Antibody Fv variants against an immunity protein 30 domain

The starting design was an antibody Fv that sat across several helices and adjoining loops of its target, an immunity protein 30 domain-containing protein from Bacteroidota. All structures and binding effects described here were computed, and none were measured.

Target sequence: MDIETLVQRLNAINPNDESLYEVDAIIALLNNLDVHEAKKAIEPLLKIFERLDEGHYDGVLWSIIHGIEGLKEYEDDLIVSVNRCPNEYNLLMINRILNSGQRTFKSTDYLSLLQDLHRDNKLSPYLKGEIGDYIDRHS

Starting design: VH: QITLKESGPTLVKPTQTLTLTCTVSGFSLTKNGVHWIRQPPGKALEWLGVIYPFGYKYYNAAFMSRLTITKDNSKNQVVLTMNNMDPVDTATYYCARSSGLYYSVDYWGQGTLVTVSS VL: DIQMTQSPSSLSASVGDRVTITCKASQDNISSLAWYQQKPGKAPKLLIYDATTRQTGVPDRFSGSGYGTDFTFTISSLQPEDIATYFCQQSYGHTWTFGQGTKLEIK

The two are predicted to dock like this:
């Protein structure tokens, strides 16, 4: 199955219903592709988090985190995703990068990015609380 | 207040099927997964499996052939079924709530001791 | 599957001591690591999640550190009420694995 078909399947997932569970099969198929082709799925995978309702928790969402992390070279797409639609999962991925000891990527300082988001009055109180906790952990 | 409570038989004969019910309160089974974890007397915790909000299930490979987890969201119940019980399956059985964003459990039931003996 | 090796299996220490327990995963890239306290006759209690974050209500003498395969749990000043068995737990690929536990006793 080619990458363009897999991307179409990822874009069709509604993460707020049972179609979310298709992601495990799609990630398994991505692992069989050439890595440079498989990296085309990073943005579609991140966009699944952007469609997810706040407060929905399912272990399969960690398959997305691991799938992106396993592909490597995802930091540009992740920063774009966080700036476009900060959410519980892409912010968790920023915290995981900070836990590894990586403070910056190109011109982005991750702690500064979180601090800017924490000052954004449009984010929910719950999400701002999570951001605050991440800031406290790495200051 | 978040609570989980295990109920079911405390004595089972070898080869019989164990059925345990976890009744939850203070959260929705449509929002959090529920795990089954057991502990043989004096031994380590063993993860059995999980049922997630949209009904997907994952099982420990060692128990997969004889283990079923189901739920009823409207009754706030998660059910563990384990076939062909053996004396080595004697353990305290816990249900526990998935802690949401992180791979951990934040609330545990009190546990129920199930003894498998002739 | 990922194996967890927890050390030591038992430990005896005095009140006020710094206590360190380690967990080693057989592979890197685990999702997260958690630490649980289980007092005799009780259900386990979550202390630390995501390797380093204390659960609400957990005293700050409990801490966690580590990344990759090597994780450490520390009690900075042991108290009498800390007598328990401590377990680490990780997950990867939907499978959960507990360490074998560390039984902590007071001298």
């Amino acid at each position: 199955m080619d990458i363009e078909t897999l991307v179409q399947r990822l874009n069709a997932i509604n993460p707020n219903d049972e179609s979310l569970y298709e992601v495990d099969a799609i990630i398994a198929l991505l692992n069989n592709l050439d890595v440079h082709e498989a990296k085309k799925a990073i943005e579609p995978l991140l966009k699944i988090f952007e469609r997810l309702d706040e407060g929905h928790y399912d272990g399969v969402l960690w398959s997305i985190i691991h799938g992106i992390e396993g592909l490597k070279e995802y930091e540009d797409d992740l920063i774009v995703s966080v700036n476009r639609c900060p959410n519980e999962y892409n912010l968790l991925m920023i915290n995981r990068i900070l836990n590894s000891g990586q403070r910056t990527f190109k011109s982005t300082d991750y702690l500064s990015l979180l601090q800017d988001l924490h000052r954004d009055n449009k984010l929910s109180p719950y999400l701002k609380g999570e951001i605050g906790d991440y800031i406290d952990r790495h200051s | 207040q978040i609570t989980l409570k295990e109920s079911g038989p405390t004595l089972v004969k070898p080869t019989q099927t164990l059925t345990l019910t976890c009744t939850v309160s203070g959260f929705s089974l449509t929002k959090n997964g529920v795990h089954w974890i057991r502990q043989p007397p004096g031994k380590a915790l063993e993860w059995l499996g999980v049922i997630y909000p949209f009904g997907y299930k994952y099982y420990n490979a060692a128990f997969m052939s004889r283990l079923t987890i189901t739920k009823d969201n409207s009754k706030n119940q998660v059910v563990l079924t384990m076939n062909n019980m053996d004396p080595v399956d004697t353990a305290t059985y816990y249900c526990a709530r998935s802690s949401g964003l992180y791979y951990s459990v934040d609330y545990w039931g009190q546990g129920t001791l199930v003894t498998v003996s002739s | 599957d990922i194996q967890m090796t927890q050390s030591p299996s038992s430990l005896s220490a005095s009140v006020g001591d710094r206590v360190t327990i380690t967990c080693k995963a057989s592979q890197d890239n685990i999702s997260s690591l958690a630490w649980y306290q289980q007092k005799p006759g009780k259900a386990p209690k979550l202390l630390i999640y995501d390797a380093t974050t204390r659960q609400t209500g957990v005293p700050d003498r409990f801490s966690g550190s580590g990344y990759g395969t090597d994780f450490t749990f520390t009690i900075s000043s042991l108290q009498p009420e800390d007598i328990a068995t401590y377990f680490c737990q990780q997950s990867y690929g939907h499978t959960w694995t507990f360490g074998q536990g560390t039984k902590l006793e007071i001298k």

Numbering runs sequentially along each chain and follows no antibody scheme. Heavy CDR-H2 lay against target Tyr21 and Asp58, heavy CDR-H3 reached target Trp62, Tyr89 and Leu92, and the light chain made mostly polar contacts, including those with target Asp24, His66 and Arg96.

Design 1 combined heavy F54I and light D50N. Heavy Phe54 had rested against target Asn16, Asp17, Tyr21 and His56, while light Asp50 had a hydrogen bond to target Asn95 and a salt bridge to target Arg137. Taken together, the mutations appeared neutral for predicted binding, and the start remained the running best. Heavy Ile54 met target Asp17, Glu18 and Tyr21, and light Asn50 lost the salt bridge. Another hydrophobic side chain could apparently stand in for the phenylalanine.

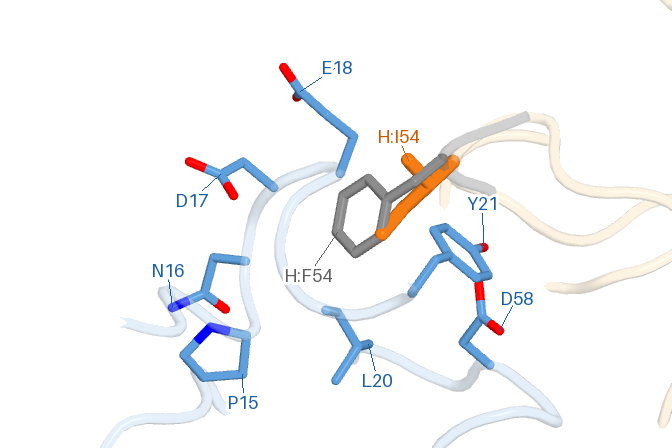
Heavy F54I is shown with the old side chain gray, the new one orange, and target residues including Asp17, Glu18 and Tyr21 blue. The close-ups each come from a single predicted structure, whose polar contacts are dashed; the text counts only contacts that most of the models share.

Design 2 made heavy F54D alone, replacing the same ring beside target Asp17 and Tyr21. After this mutation, the binder was predicted to hold the target far more loosely than the running best did. It had no reliable pose from which to read contacts. The likely problem was trading hydrophobic surface for a negative charge near target Asp17, Glu18 and Asp58.

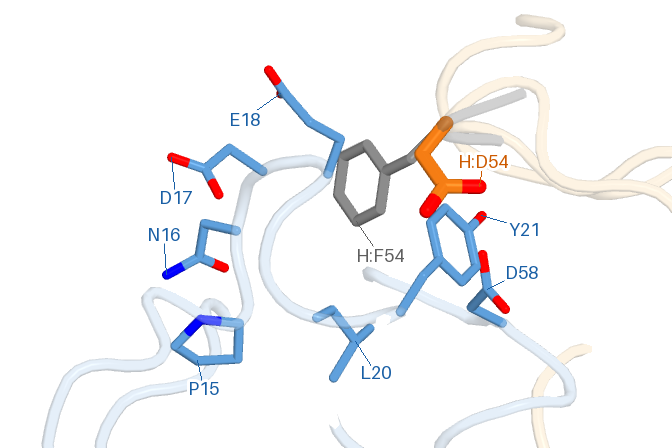
Heavy F54D is laid onto the earlier pose, near target Asp17, Glu18, Tyr21 and Asp58.

Design 3 paired heavy F54D with light H94N, where the histidine had hydrogen-bonded to target Asp24 and Ser63 and touched target Val60. This binder was a far weaker predicted hit than the running best. Its placement was again uncertain, and since heavy F54D alone could account for the drop, little could be learned about light Asn94.

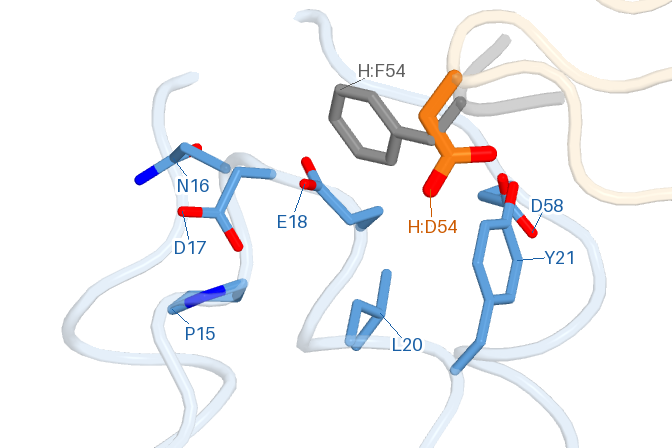
Heavy F54D from this variant is overlaid on the earlier pose, beside target Asn16, Asp17 and Tyr21.

Design 4 made heavy Y52W, at a tyrosine lying against target Asp58 and Gly59. Compared with the running best, its predicted binding was better, and the mutation was carried forward. Heavy Trp52 kept the same partners, and its larger ring may have covered them more fully. Some contacts disappeared elsewhere, including hydrogen bonds from heavy Tyr102 to target Glu130 and from light Asp50 to target Asn95.

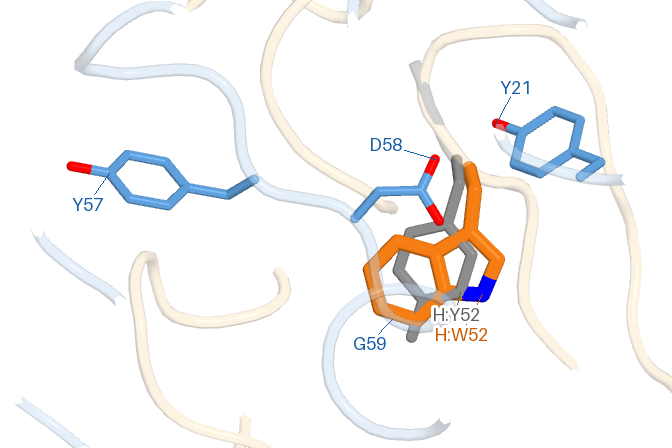
Heavy Y52W is shown with target Tyr21, Tyr57, Asp58 and Gly59.

Design 5 combined heavy F54N and Y58R. Heavy Phe54 now contacted target Asn16, Asp17, Glu18 and Tyr21, and heavy Tyr58 hydrogen-bonded to target Asp24. As a pair, the mutations appeared to strongly disfavor binding in the prediction. The pose shifted, leaving heavy Asn54 just grazing target Glu54 and Gly55, and heavy Arg58 hardly reaching target His56. Losing the phenylalanine may have unseated the loop, though the arginine could have contributed.

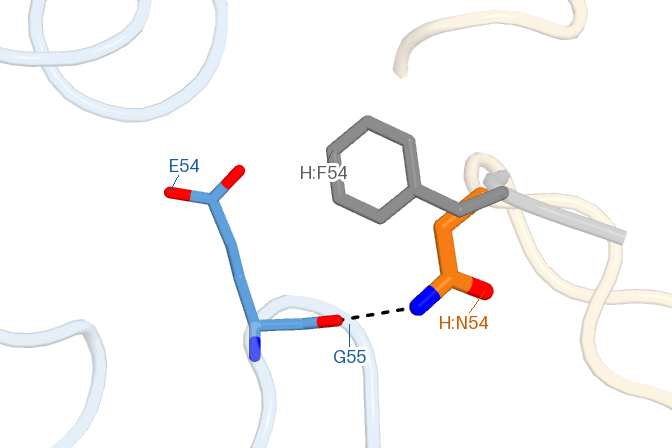
Heavy F54N is shown near target Glu54 and Gly55, with the old binder laid onto the new pose.

Design 6 joined heavy F54D to heavy Y103P, removing the ring beside target Tyr21 and another against target Gly59 and Trp62. Afterward, the modelled grip was far looser than that of the running best. Heavy Asp54 still touched target Asp17 and Tyr21 but sat close to target Asp58, suggesting charge repulsion. Heavy Pro103 retained only target Trp62.

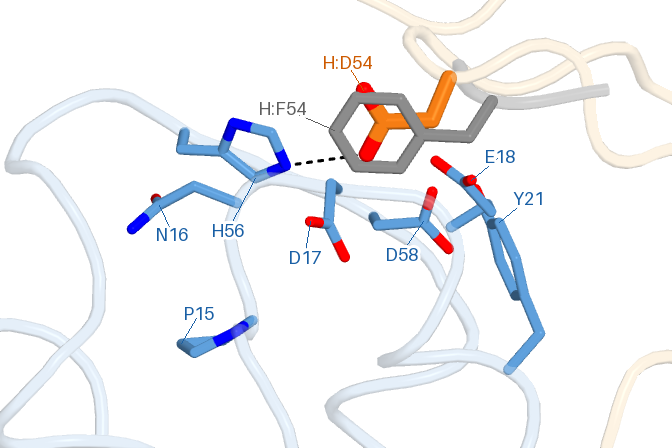
Heavy F54D is shown among target Asp17, Tyr21, His56 and Asp58.

Design 7 made light H94Q, at the histidine that hydrogen-bonded to target Asp24 and leaned on target Val60. The result was a predicted hit comparable to the running best, and it was not kept. Light Gln94 preserved both interactions and also touched target Gly59, so an amide seemed able to do the same job.

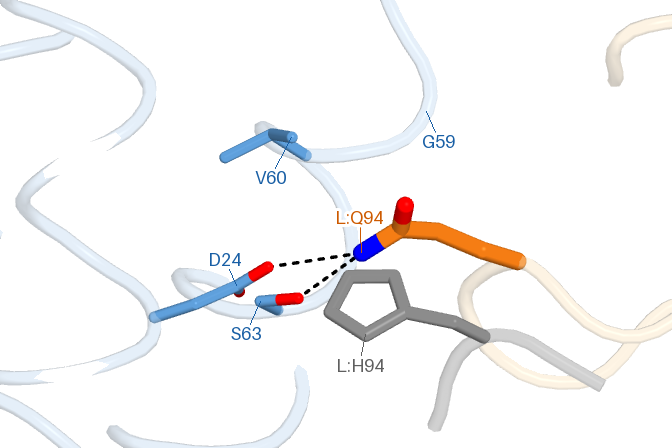
Light H94Q is shown with target Asp24, Gly59, Val60 and Ser63.

Design 8 combined heavy P53G and F54D, changing the proline against target Asp58 and the neighboring ring against target Tyr21. Set against the running best, it was predicted to bind worse. Heavy Gly53 scarcely reached target Asp58, while heavy Asp54 put a like charge near it. Lost packing and repulsion were again plausible causes.

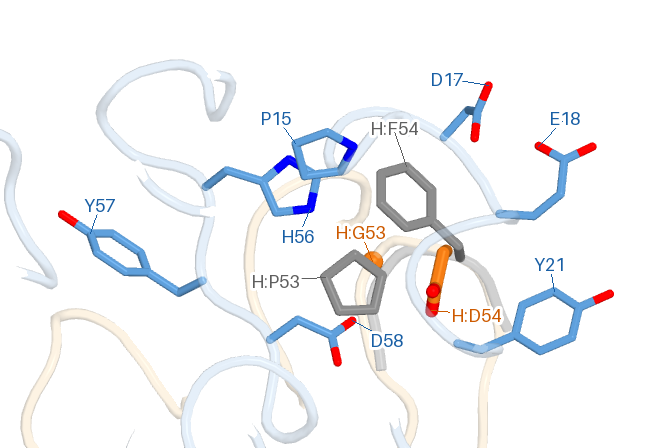
Heavy P53G and F54D are shown with target Asp17, Tyr21, Tyr57 and Asp58.

Design 9 combined heavy K31S with light H94Q, the substitution beside target Asp24. Heavy Lys31 had shared a backbone-to-backbone hydrogen bond with target Tyr57. Together, the mutations appeared to leave predicted binding about level. Heavy Ser31 kept that bond, which needs no particular side chain, and light Gln94 again bonded to target Asp24. Heavy Tyr58 lost its own bond to that aspartate without an evident net cost.

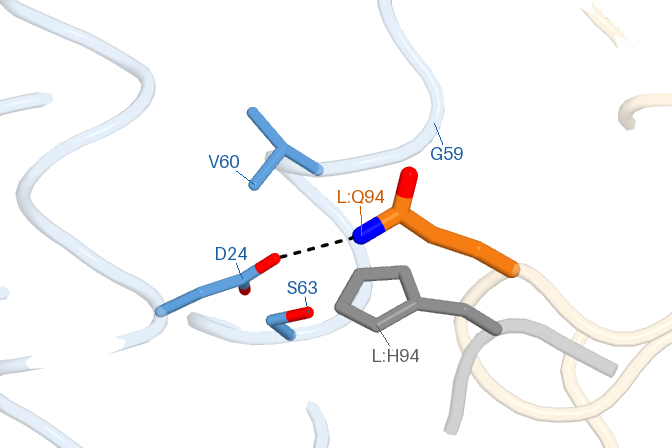
Light H94Q is shown in this variant beside target Asp24, Gly59, Val60 and Ser63.

Design 10 made heavy K31H and light H94T, at the residues bonded to target Tyr57 and Asp24, respectively. After these mutations, the binder was expected to hold on about as tightly as the running best, which stayed in place. Both new residues made only glancing contact. Fresh packing elsewhere, such as heavy Trp52 on target Tyr21 and heavy Tyr103 on target His66, may have compensated.

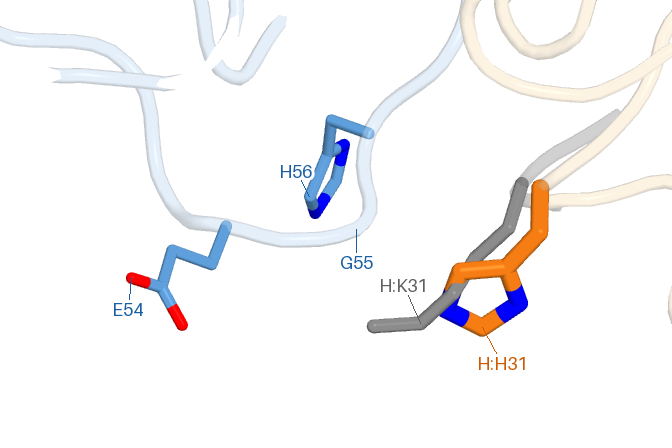
Heavy K31H is shown with target Glu54, Gly55 and His56.

Design 11 combined heavy Y56W and L101Y. Heavy Tyr56 had touched target Tyr21, and heavy Leu101 had nestled among target Tyr57, Glu88, Tyr89 and Leu92. This binder was a weaker predicted hit than the running best. Both replacements kept those partners, and heavy Tyr101 even added a hydrogen bond to target Glu130, so the contacts did not explain the loss. Excess bulk at either site was one possibility.

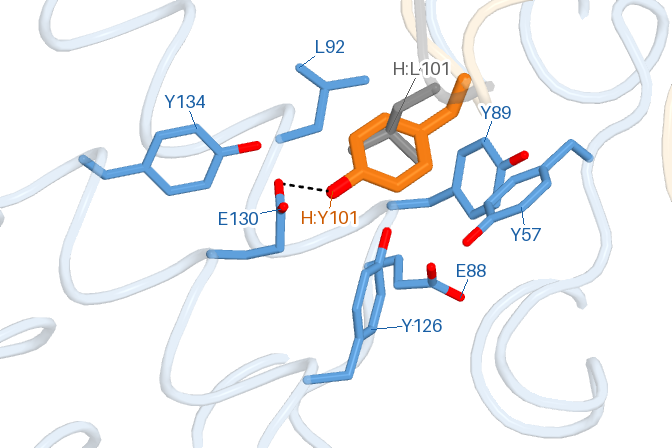
Heavy L101Y is shown with target Tyr57, Glu88, Tyr89, Leu92 and Glu130.

Design 12 paired heavy Y56L, at the tyrosine against target Tyr21, with light I30G, at an isoleucine that only brushed target His66 and Arg96. Relative to the running best, predicted binding improved, and both mutations were carried forward. Heavy Leu56 still met target Tyr21, while light Gly30 made no consistent contact. Next door, the side chain of light Ser31 switched its hydrogen bond from target His66 to Arg96. A better-fitting leucine or a more flexible light loop could have been responsible.

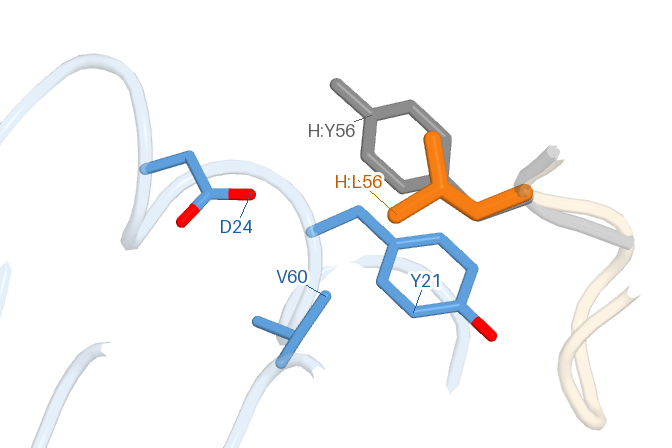
Heavy Y56L is shown with target Tyr21, Asp24 and Val60.

Design 13 made heavy W52T and L101V, shrinking the residue over target Asp58 and Gly59 and the one beside target Tyr89 and Leu92. Taken together, these appeared to disfavor predicted binding. Heavy Thr52 gained a hydrogen bond to target Tyr21 but lost target Gly59, whereas heavy Val101 kept the leucine's partners. Reduced coverage by the smaller side chains was a reasonable explanation, though their effects could not be separated.

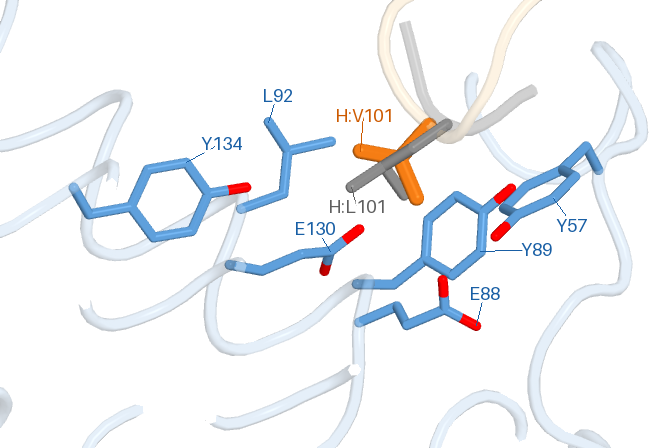
Heavy L101V is shown with target Tyr57, Glu88, Tyr89 and Leu92.

Design 14 combined heavy Y58F and light S31Q, whose original residues hydrogen-bonded to target Asp24 and Arg96, respectively. After these mutations, the binder was predicted to hold on more tightly than the running best, and it took over that role. Heavy Phe58 gave up its bond and only skimmed target Asp24. Light Gln31 lay along target Arg96 and bonded to its backbone and to target Asn99, while light Ser32 gained a bond to the same arginine. Glutamine's longer reach probably helped, although it was not tested alone.

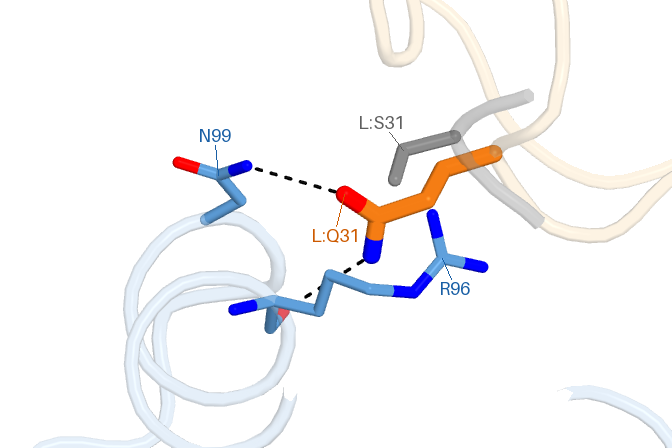
Light S31Q is shown with target Arg96 and Asn99.

Design 15 made heavy F54N and L56Y. Both old residues had touched target Tyr21, with the phenylalanine also covering target Asn16 through Glu18. The binder with this pair was a weaker predicted hit than the running best. Heavy Asn54 bonded to the backbone of target Asn16 and still met target Asp17 and Tyr21, and heavy Tyr56 stayed against that tyrosine. The new bond may have been a poor trade for the ring, and undoing the leucine may also have cost something.

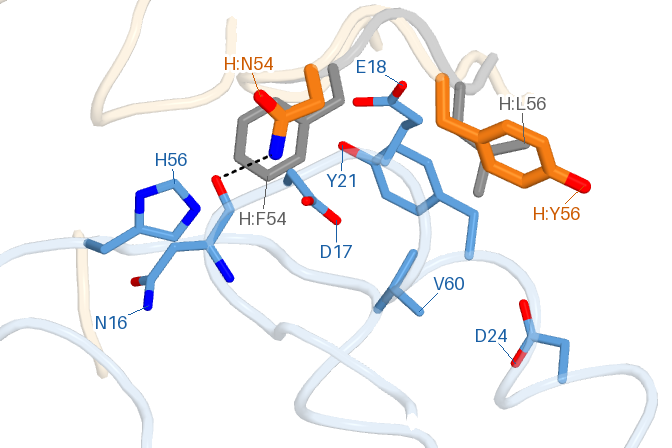
Heavy F54N and L56Y are shown with target Asn16, Asp17, Glu18, Tyr21 and Asp24.

Design 16 combined heavy Y103L and light Q31T. Heavy Tyr103 had contacted target Gly59, Trp62 and His66, and light Gln31 had bridged target Arg96 and Asn99. Against the running best, predicted binding was about equivalent, and neither mutation was kept. Heavy Leu103 still touched target Trp62 and light Thr31 hydrogen-bonded to target Arg96, which may have preserved what mattered most at each site.

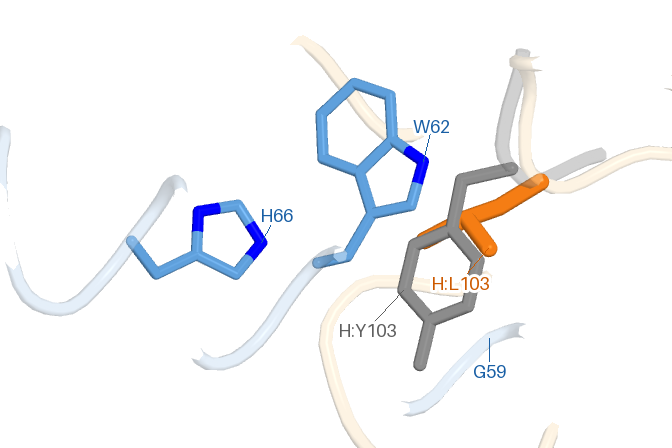
Heavy Y103L is shown with target Gly59, Trp62 and His66.

The best overall was design 14, carrying heavy Y52W, Y56L and Y58F with light I30G and S31Q. It was predicted to bind far better than the start, and its interface was modelled with confidence.

Final design: VH: QITLKESGPTLVKPTQTLTLTCTVSGFSLTKNGVHWIRQPPGKALEWLGVIWPFGLKFYNAAFMSRLTITKDNSKNQVVLTMNNMDPVDTATYYCARSSGLYYSVDYWGQGTLVTVSS VL: DIQMTQSPSSLSASVGDRVTITCKASQDNGQSLAWYQQKPGKAPKLLIYDATTRQTGVPDRFSGSGYGTDFTFTISSLQPEDIATYFCQQSYGHTWTFGQGTKLEIK

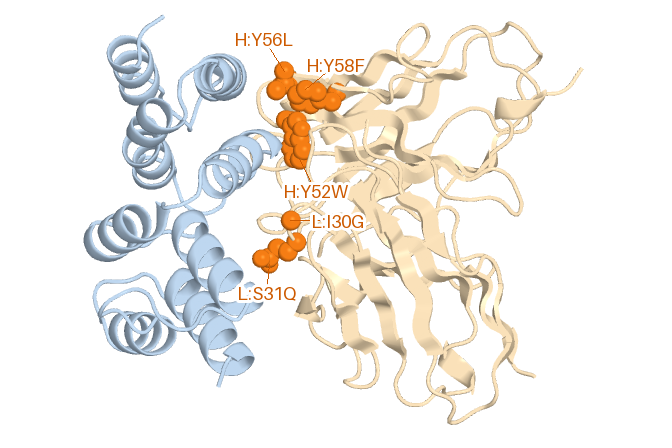
The whole final complex is shown with the target pale blue, the binder pale orange, and side chains that differ from the start as orange spheres.

The predictions favored a hydrophobic heavy CDR-H2 face against this target. Heavy position 52 did best with tryptophan over target Asp58 and Gly59, the only gain traced to a single mutation. Heavy position 54 favored phenylalanine beside target Tyr21, with isoleucine apparently tolerated. Leucine was the best-supported choice at heavy 56, also against target Tyr21, and at heavy 101, against target Tyr89 and Leu92, though that evidence came from paired mutations. Heavy 103 accepted tyrosine or leucine against target Trp62.

On the light chain, the predictions favored a hydrogen-bonding side chain such as glutamine or threonine at position 31, facing target Arg96. Light 94 and heavy 31 were fairly permissive. The clearest thing to avoid was aspartate at heavy 54, next to the target's acidic residues, and both designs with asparagine there also fared worse. An added hydrogen bond did not reliably improve predicted binding, particularly when hydrophobic packing was given up for it.